Substitutions in a minibinder against bacterial Cu-Zn superoxide dismutase

The target was a bacterial Cu-Zn superoxide dismutase: MKLTLITFSLILFAGCAEQNNMNHQTEAENADFYELVTVLHPTMGSQAEGVVRFYQTDEGIRVVAEISQLEPNSAHGFHIHEFGDCTAPDGTSAGGHFDPHDQPHAGPEDDERHVGDMGNLVADENGIADIDYVDPVLSFTGEDSILGRGVIVHAGEDDLESQPTGDAGARLACGVIGVAQSE

The starting binder had this sequence: MKRYKLLRKQRVSSDYAIARVEDKNGKKKSLLYPASDFRRFEVANTYLEVEELEKIETPKGPIYRVRILR

In silico complex, binder last:
């Protein structure tokens, strides 16, 4: 009686099934873009405008923004919204904050936050805001992907705790996040 | 002299910028520094060496005025 032949056949069947699964994974689309960008255009009644760039880093996504024509010496909520849709004159077409995990609104340093919770811009005496930081929550891929989403600069300061928007008020500028040409 | 990991920088006036930083224990603090230094460094894998000059109490917590050494 040859018990060895039966066990050998069972091993071969298991190997084939695993190979098929690996082939599907290796054919998954690979998005090798390292920089995203949005140009912010004023909403109706606003002059606020600027550029936001996003860079892939080994620590997260680096966010670099320069926004002008803001009220001097003021703070402004600065968020990624669910939809890259700036068609409404008041920016409402962008929807709410980008929040794929059903978290509360918070600040960018909080563990529980909207993915889109980037905190505040602070405008200087010339109405210009400049910021540079690395965000550990933002992503270019997966559920947290910001690609194709909207960026909104708000009229008021985000208090970093009021739900659902930090009481930041009206939308002054809107832009759609797209892939930048190079790094 | 103190050494911090740079997490965030933001200009707040033509004269000053704020850096959000983290010490070796993971404690975060805010540094006030000259805006002329704002473009000297990028926030990614960046550490600042500073001389702390003054502690400023604010409603949102203390801010430390510093001189950036490198």
């Amino acid at each position: 009686m040859k018990l060895t032949l039966i066990t050998f056949s069972l091993i071969l069947f298991a190997g084939c099934a695993e190979q098929n699964n690996m082939n599907h994974q290796t054919e998954a689309e690979n998005a090798d873009f390292y920089e995203l960008v949005t140009v912010l255009h004023p909403t109706m009644g606003s002059q606020a405008e600027g550029v936001v760039r996003f860079y892939q880093t080994d620590e997260g996504i680096r966010v670099v923004a320069e926004i002008s024509q803001l009220e001097p010496n003021s703070a402004h909520g600065f968020h990624i919204h669910e939809f890259g849709d700036c068609t409404a004159p008041d920016g409402t077409s962008a929807g709410g904050h980008f929040d794929p995990h059903d978290q509360p609104h918070a600040g960018p340093e909080d563990d529980e936050r909207h993915v889109g919770d980037m905190g505040n811009l602070v405008a200087d005496e010339n109405g210009i805001a400049d910021i540079d930081y690395v965000d550990p929550v933002l992503s270019f891929t997966g559920e947290d992907s910001i690609l194709g989403r909207g960026v909104i600069v708000h009229a008021g300061e985000d208090d970093l705790e009021s739900q659902p928007t930090g009481d930041a008020g009206a939308r002054l500028a809107c832009g759609v996040i797209g892939v930048a040409q190079s790094e | 002299m103190k050494r911090y990991k740079l997490l965030r920088k933001q200009r707040v006036s033509s004269d000053y910028a704020i850096a959000r930083v983290e010490d070796k224990n993971g404690k975060k603090k805010s540094l006030l520094y000259p805006a002329s230094d704002f473009r000297r460094f990028e926030v990614a894998n960046t550490y600042l060496e500073v001389e702390e000059l003054e502690k400023i109490e604010t409603p949102k917590g203390p801010i430390y005025r510093v001189r950036i050494l490198r």

All structures and changes in binding described here came from computation, not measurement.

Introducing Y16N and A44G into the starting design gave a decline in predicted binding. Binder position 16, in the second strand, had no lasting contact with the target in either form. The binder's loop residue A44 had grazed target T57, E59, R62 and V134, whereas glycine grazed only E59 and V134. Such light contacts explained little, though a looser loop or less stable fold may have contributed. The starting design remained the parent.

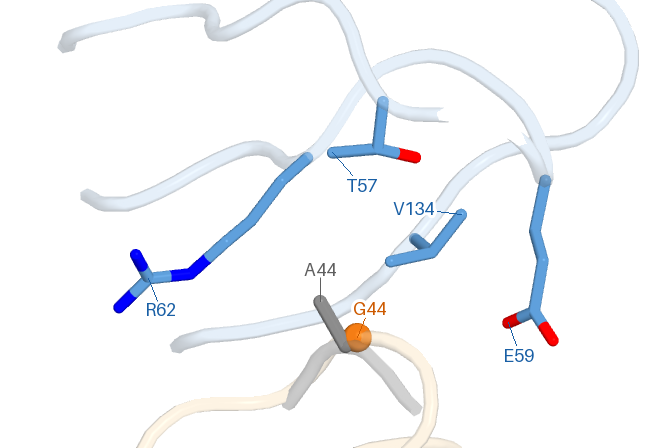
A44G near target T57, E59, R62 and V134, with the old side chain gray, the new one orange and target residues blue. In every panel, a dashed line is a polar contact in that particular model; some don't hold up in repeat predictions, and the text doesn't count them.

The K9T and N45D mutant's predicted affinity decreased sharply, and it was dropped. In the binder's first strand, threonine kept the backbone hydrogen bond to target D132 but lost the lysine's salt bridge and packing. The binder's loop residue N45 had hydrogen-bonded through its backbone to target E59, while aspartate instead put a negative charge beside that glutamate. Binder V43 also lost its backbone bond to D132. Both substitutions probably made the binder a poorer match for this acidic surface.

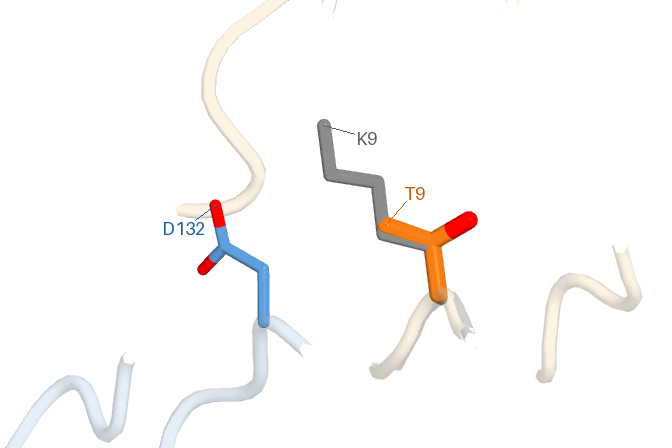
K9T beside target D132.

Introduced into the parent, R11A and V12A were a setback for predicted binding and were not kept. Alanine at strand position 11 preserved the backbone bond to target D130 but gave up salt bridges to D124 and D130. In the adjoining loop, binder A12 no longer rested against target V122 and only brushed A123 and D124. Binder Q10 lost contact with V122 too, so the cost could have come from charge, packing or both.

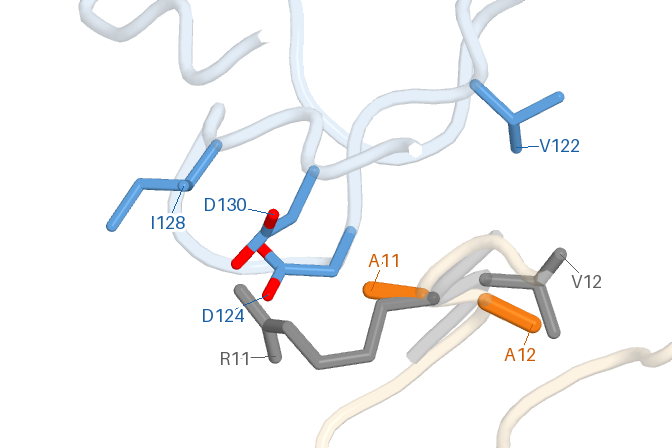
R11A and V12A with target V122, D124, I128 and D130.

With F38L and R39K in place, the binder was expected to bind much less well, so the parent stood. The ring of binder F38 had lain against target D130, which leucine scarcely reached. Next to it in the loop, lysine retained the arginine's salt bridge to D130. Farther away, binder Q10 came off target V122, and binder R11 lost its bridge to target D124. Losing the ring was a plausible cause, but its effect was not isolated.

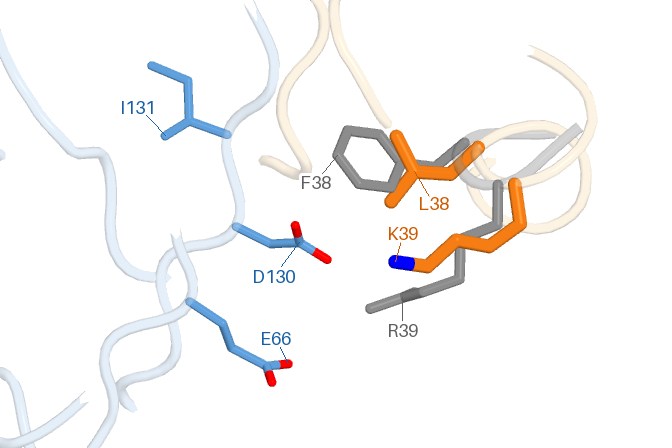
F38L and R39K with target E66, D130 and I131.

As a result of E42R and V43A, predicted affinity increased. Local charge did not explain this, since binder position 42 exchanged a salt bridge with target R62 for a like-charge neighbor, while still lying against it. In the same loop, A43 kept the valine's backbone bond to target D132 and its contact with D132 and Y133. Binder L7 gained a backbone hydrogen bond with target V134, extending the pairing between binder and target strands. The smaller residue at 43 may have let them settle together. This mutant became the parent.

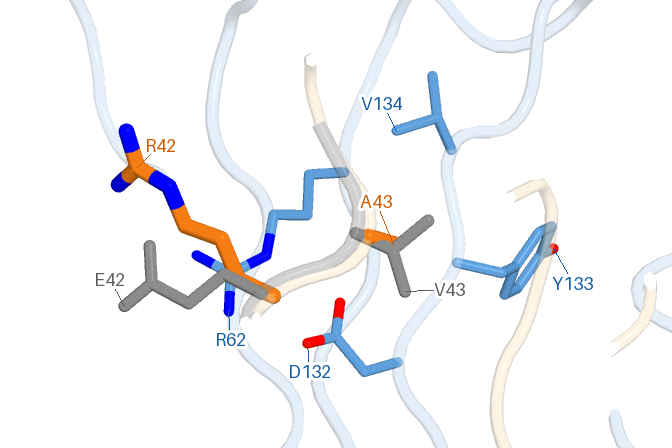
E42R and V43A with target R62, D132, Y133 and V134.

Adding Q10M and R20K to the new parent brought a decline in computed binding, and neither was retained. Methionine touched target V122 and I131 just as glutamine had. In the binder's second strand, lysine kept the salt bridge to target E109 but lacked the arginine's close packing. Although binder R39 gained a bridge to target E66, binder L7 lost its new backbone bond and binder R8 drew away from target I131, suggesting a less well seated first strand.

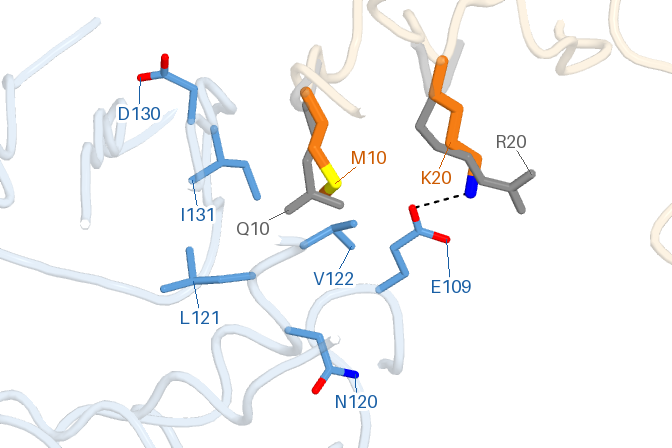
Q10M and R20K with target E109, L121, V122 and I131.

The V12I and F38Y mutant's modelled affinity increased, making it the next parent. Isoleucine sat against target V122 much as valine had. Tyrosine preserved the ring's contact with target D130 and added hydrogen bonds to that side chain and to the backbone of D130 and I131. A hydroxyl lets an aromatic ring engage polar groups while still covering the surface, which offered the likelier explanation, although the two substitutions were not separated.

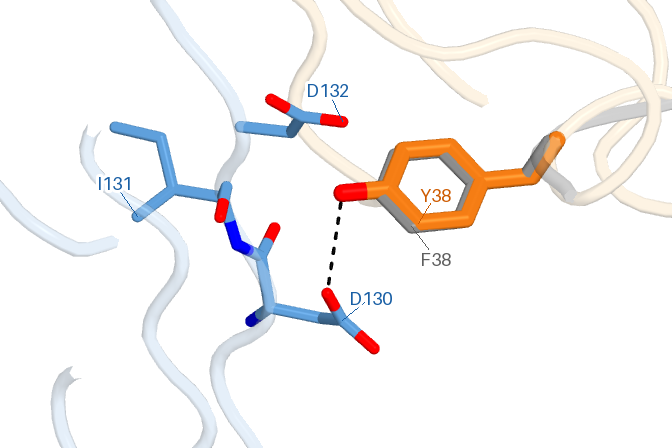
F38Y with target D130, I131 and D132.

In this parent, S14Q and A43L were a large setback for predicted binding and were discarded. At binder loop position 14, glutamine kept the backbone bond to target E125 but replaced the serine's side-chain hydrogen bond with simple contact. Leucine at 43 reached target V134 as well as D132 and Y133, yet lost the backbone bond to D132. Also gone were binder L7's strand pairing, K9's salt bridge and R42's packing with target R62. The extra bulk may have propped the surfaces apart.

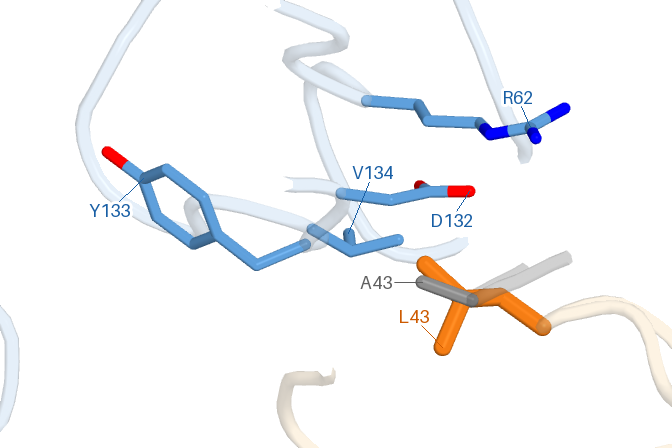
A43L with target R62, D132, Y133 and V134.

Carrying R42Y and A43R, the binder was predicted to bind far worse, and the parent stayed. Tyrosine left target R62 and only skimmed D132. Arginine at 43 lay against R62, abandoning the alanine's backbone bond to target D132 and its fit against D132 and Y133. Binder K9 lost its salt bridge, and binder A44 and N45 rearranged their contacts. As with leucine, a large residue at 43 seemed to displace the loop.

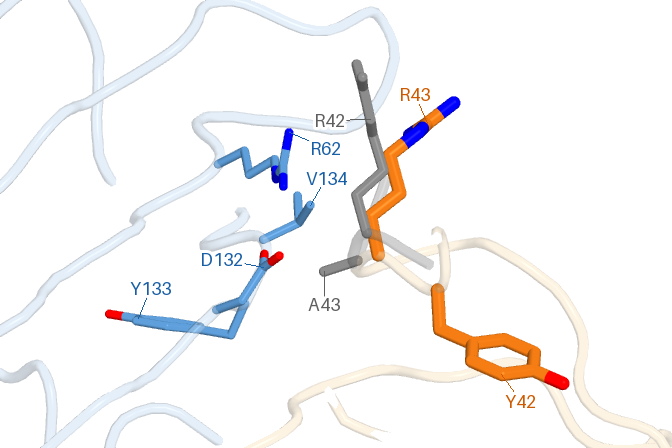
R42Y and A43R with target R62, D132, Y133 and V134.

Following R8K and S13I, predicted affinity fell steeply, and both were set aside. In the parent, strand residue R8 had rested on target I131 and Y133, while loop residue S13 had only a glancing contact with target D124 and E125. The mutant could not be placed reliably on the target, so there were no trustworthy new contacts to explain the result or to single out either substitution.

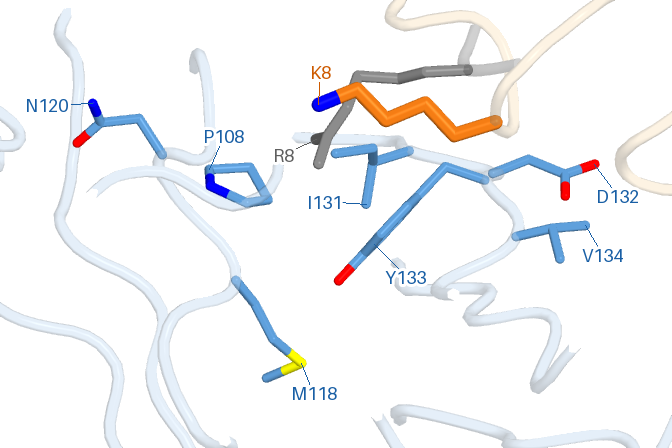
R8K laid onto the parent's pose, near target M118, N120, I131 and Y133.

Introducing I12K and S14H produced a decline in modelled binding, leaving the parent in place. Lysine gave up the isoleucine's contact with target V122 and merely brushed D124 and E125, forming no salt bridge despite their opposite charge. Histidine held the backbone bond to E125 but not the serine's side-chain bond. Binder L7 also lost its strand pairing, and binder R20 its packing with target E109. Adding positive charge near acidic residues was apparently not enough.

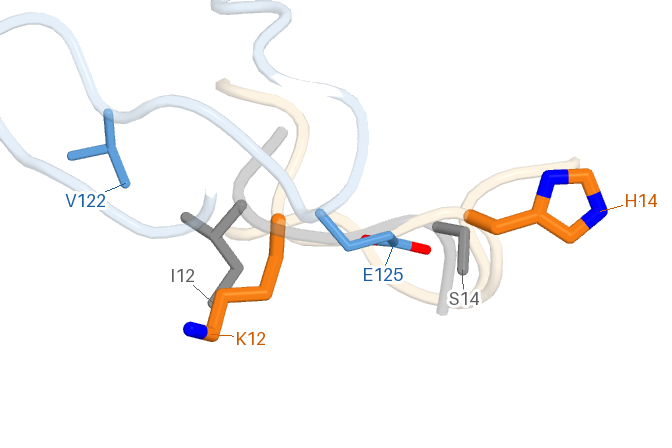
I12K and S14H with target V122 and E125.

The K5E and R20K mutant's computed affinity decreased greatly, and it was not carried forward. Binder K5, early in the first strand, had formed a salt bridge with target E59, and glutamate turned that pair into neighboring negative charges. Binder K20 this time retained both the bridge and the packing with target E109, while binder L7 lost its backbone bond. Repulsion at E59 was the likelier cause, echoing N45D, though R20K had also appeared in an earlier predicted decline.

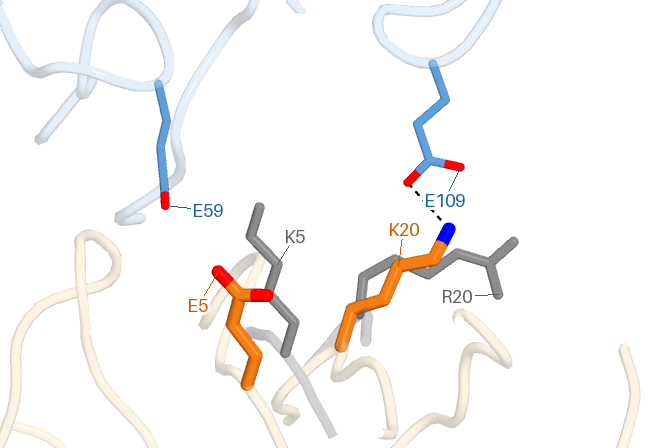
K5E and R20K with target E59 and E109.

Placed in the parent, R8Y and I12V were a major setback for predicted binding and were dropped. Tyrosine stayed against target Y133 but lost I131, and valine made only faint contact with target V122 and D124. Binder L7's strand pairing and R20's packing disappeared, while binder Q10 gained a hydrogen bond to the V122 backbone and binder K28 a bridge to target E109. A rigid ring may have fitted position 8 less well than a flexible chain.

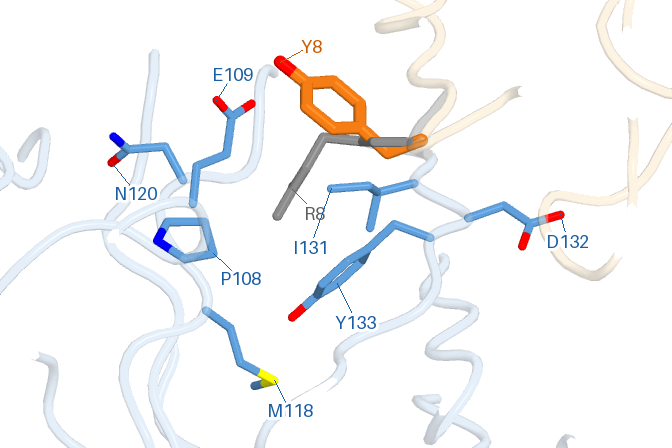
R8Y with target P108, M118, N120, I131 and Y133.

With K9Q and I12E in place, the binder was expected to bind about as well as the parent, which was retained. Glutamine kept the backbone bond and packing with target D132 and replaced the salt bridge with a hydrogen bond. Glutamate still leaned on target V122, presumably through its methylene groups. Binder R8 and Q10 gained hydrogen bonds to the backbone of target N120 and V122, respectively. Keeping contact at positions 9 and 12 may have mattered more than charge, although opposing effects could have cancelled.

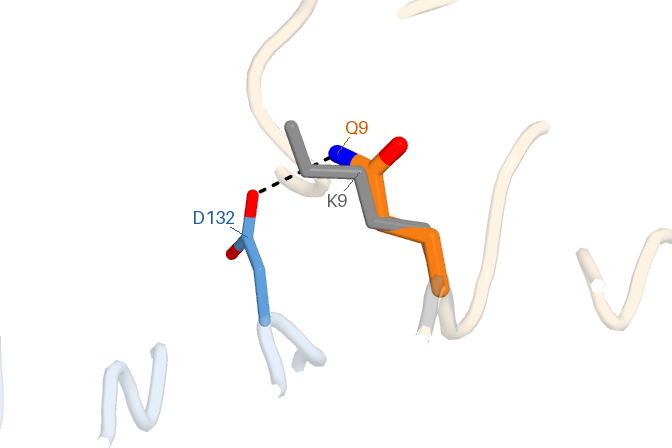
K9Q beside target D132.

As a result of I12V and Y38M, predicted affinity decreased markedly, and the parent stood. Valine maintained contact with target V122 here. Methionine, however, hardly reached target D130 and lost the tyrosine's hydrogen bonds to D130 and I131, while neighboring binder R39 lost its salt bridge to D130. Together with the leucine mutant, this suggested that a nonpolar chain was a poor replacement for the ring at 38.

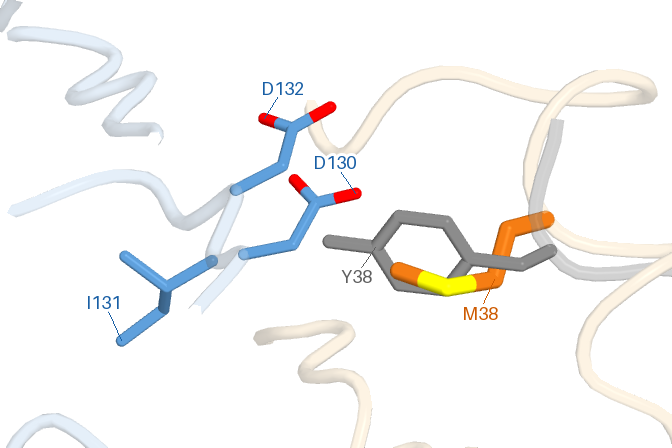
Y38M with target D130, I131 and D132.

Introducing R8M and R70N gave an improvement in predicted binding, and both were kept. Methionine lay against target I131 and Y133 as arginine had, and binder Q10 gained a hydrogen bond to the backbone of target V122. Position 70, at the binder's end, had no persistent target contact before or after. An uncharged, flexible chain plausibly suited I131 and Y133 better than arginine, lysine or tyrosine, though an indirect contribution from R70N could not be excluded.

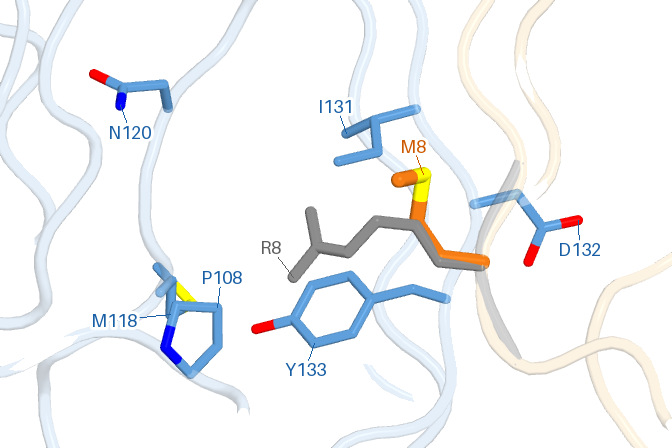
R8M with target P108, M118, N120, I131 and Y133.

That mutant was the best design overall and was predicted to bind far better than the start. It carried R8M, V12I, F38Y, E42R, V43A and R70N: MKRYKLLMKQRISSDYAIARVEDKNGKKKSLLYPASDYRRFRAANTYLEVEELEKIETPKGPIYRVRILN

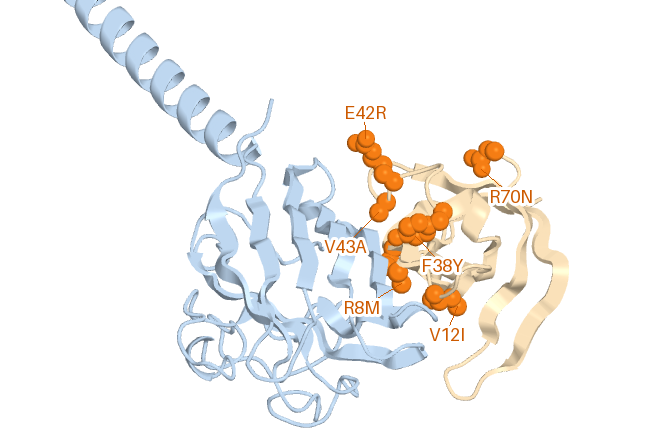
The whole final complex, with the target pale blue, the binder pale orange and side chains that differ from the start as orange spheres.

The predictions favored a binder whose first strand paired with the target's, joining the backbones of binder L7, K9 and R11 to target V134, D132 and D130. Around this pairing, they favored positive side chains facing acids: binder K5, K9, R11, R20, R39 and K60 bridged to target E59, D132, D124, E109, D130 and E157, respectively. Glutamine appeared tolerable at binder position 9, and a salt bridge from position 42 seemed dispensable.

Because substitutions came in pairs, individual preferences remained inferences. On the binder, the predictions pointed to a flexible nonpolar residue at 8 against target I131 and Y133, a side chain at 12 that stayed on target V122, and serine at 14 bonding to target E125. They also favored a hydrogen-bonding aromatic ring at 38 over target D130 and a small residue at 43 beside target D132 and Y133. They disfavored negative charge near target E59 and, on the binder, bulk at 43, lysine or tyrosine at 8, and loss of the ring at 38.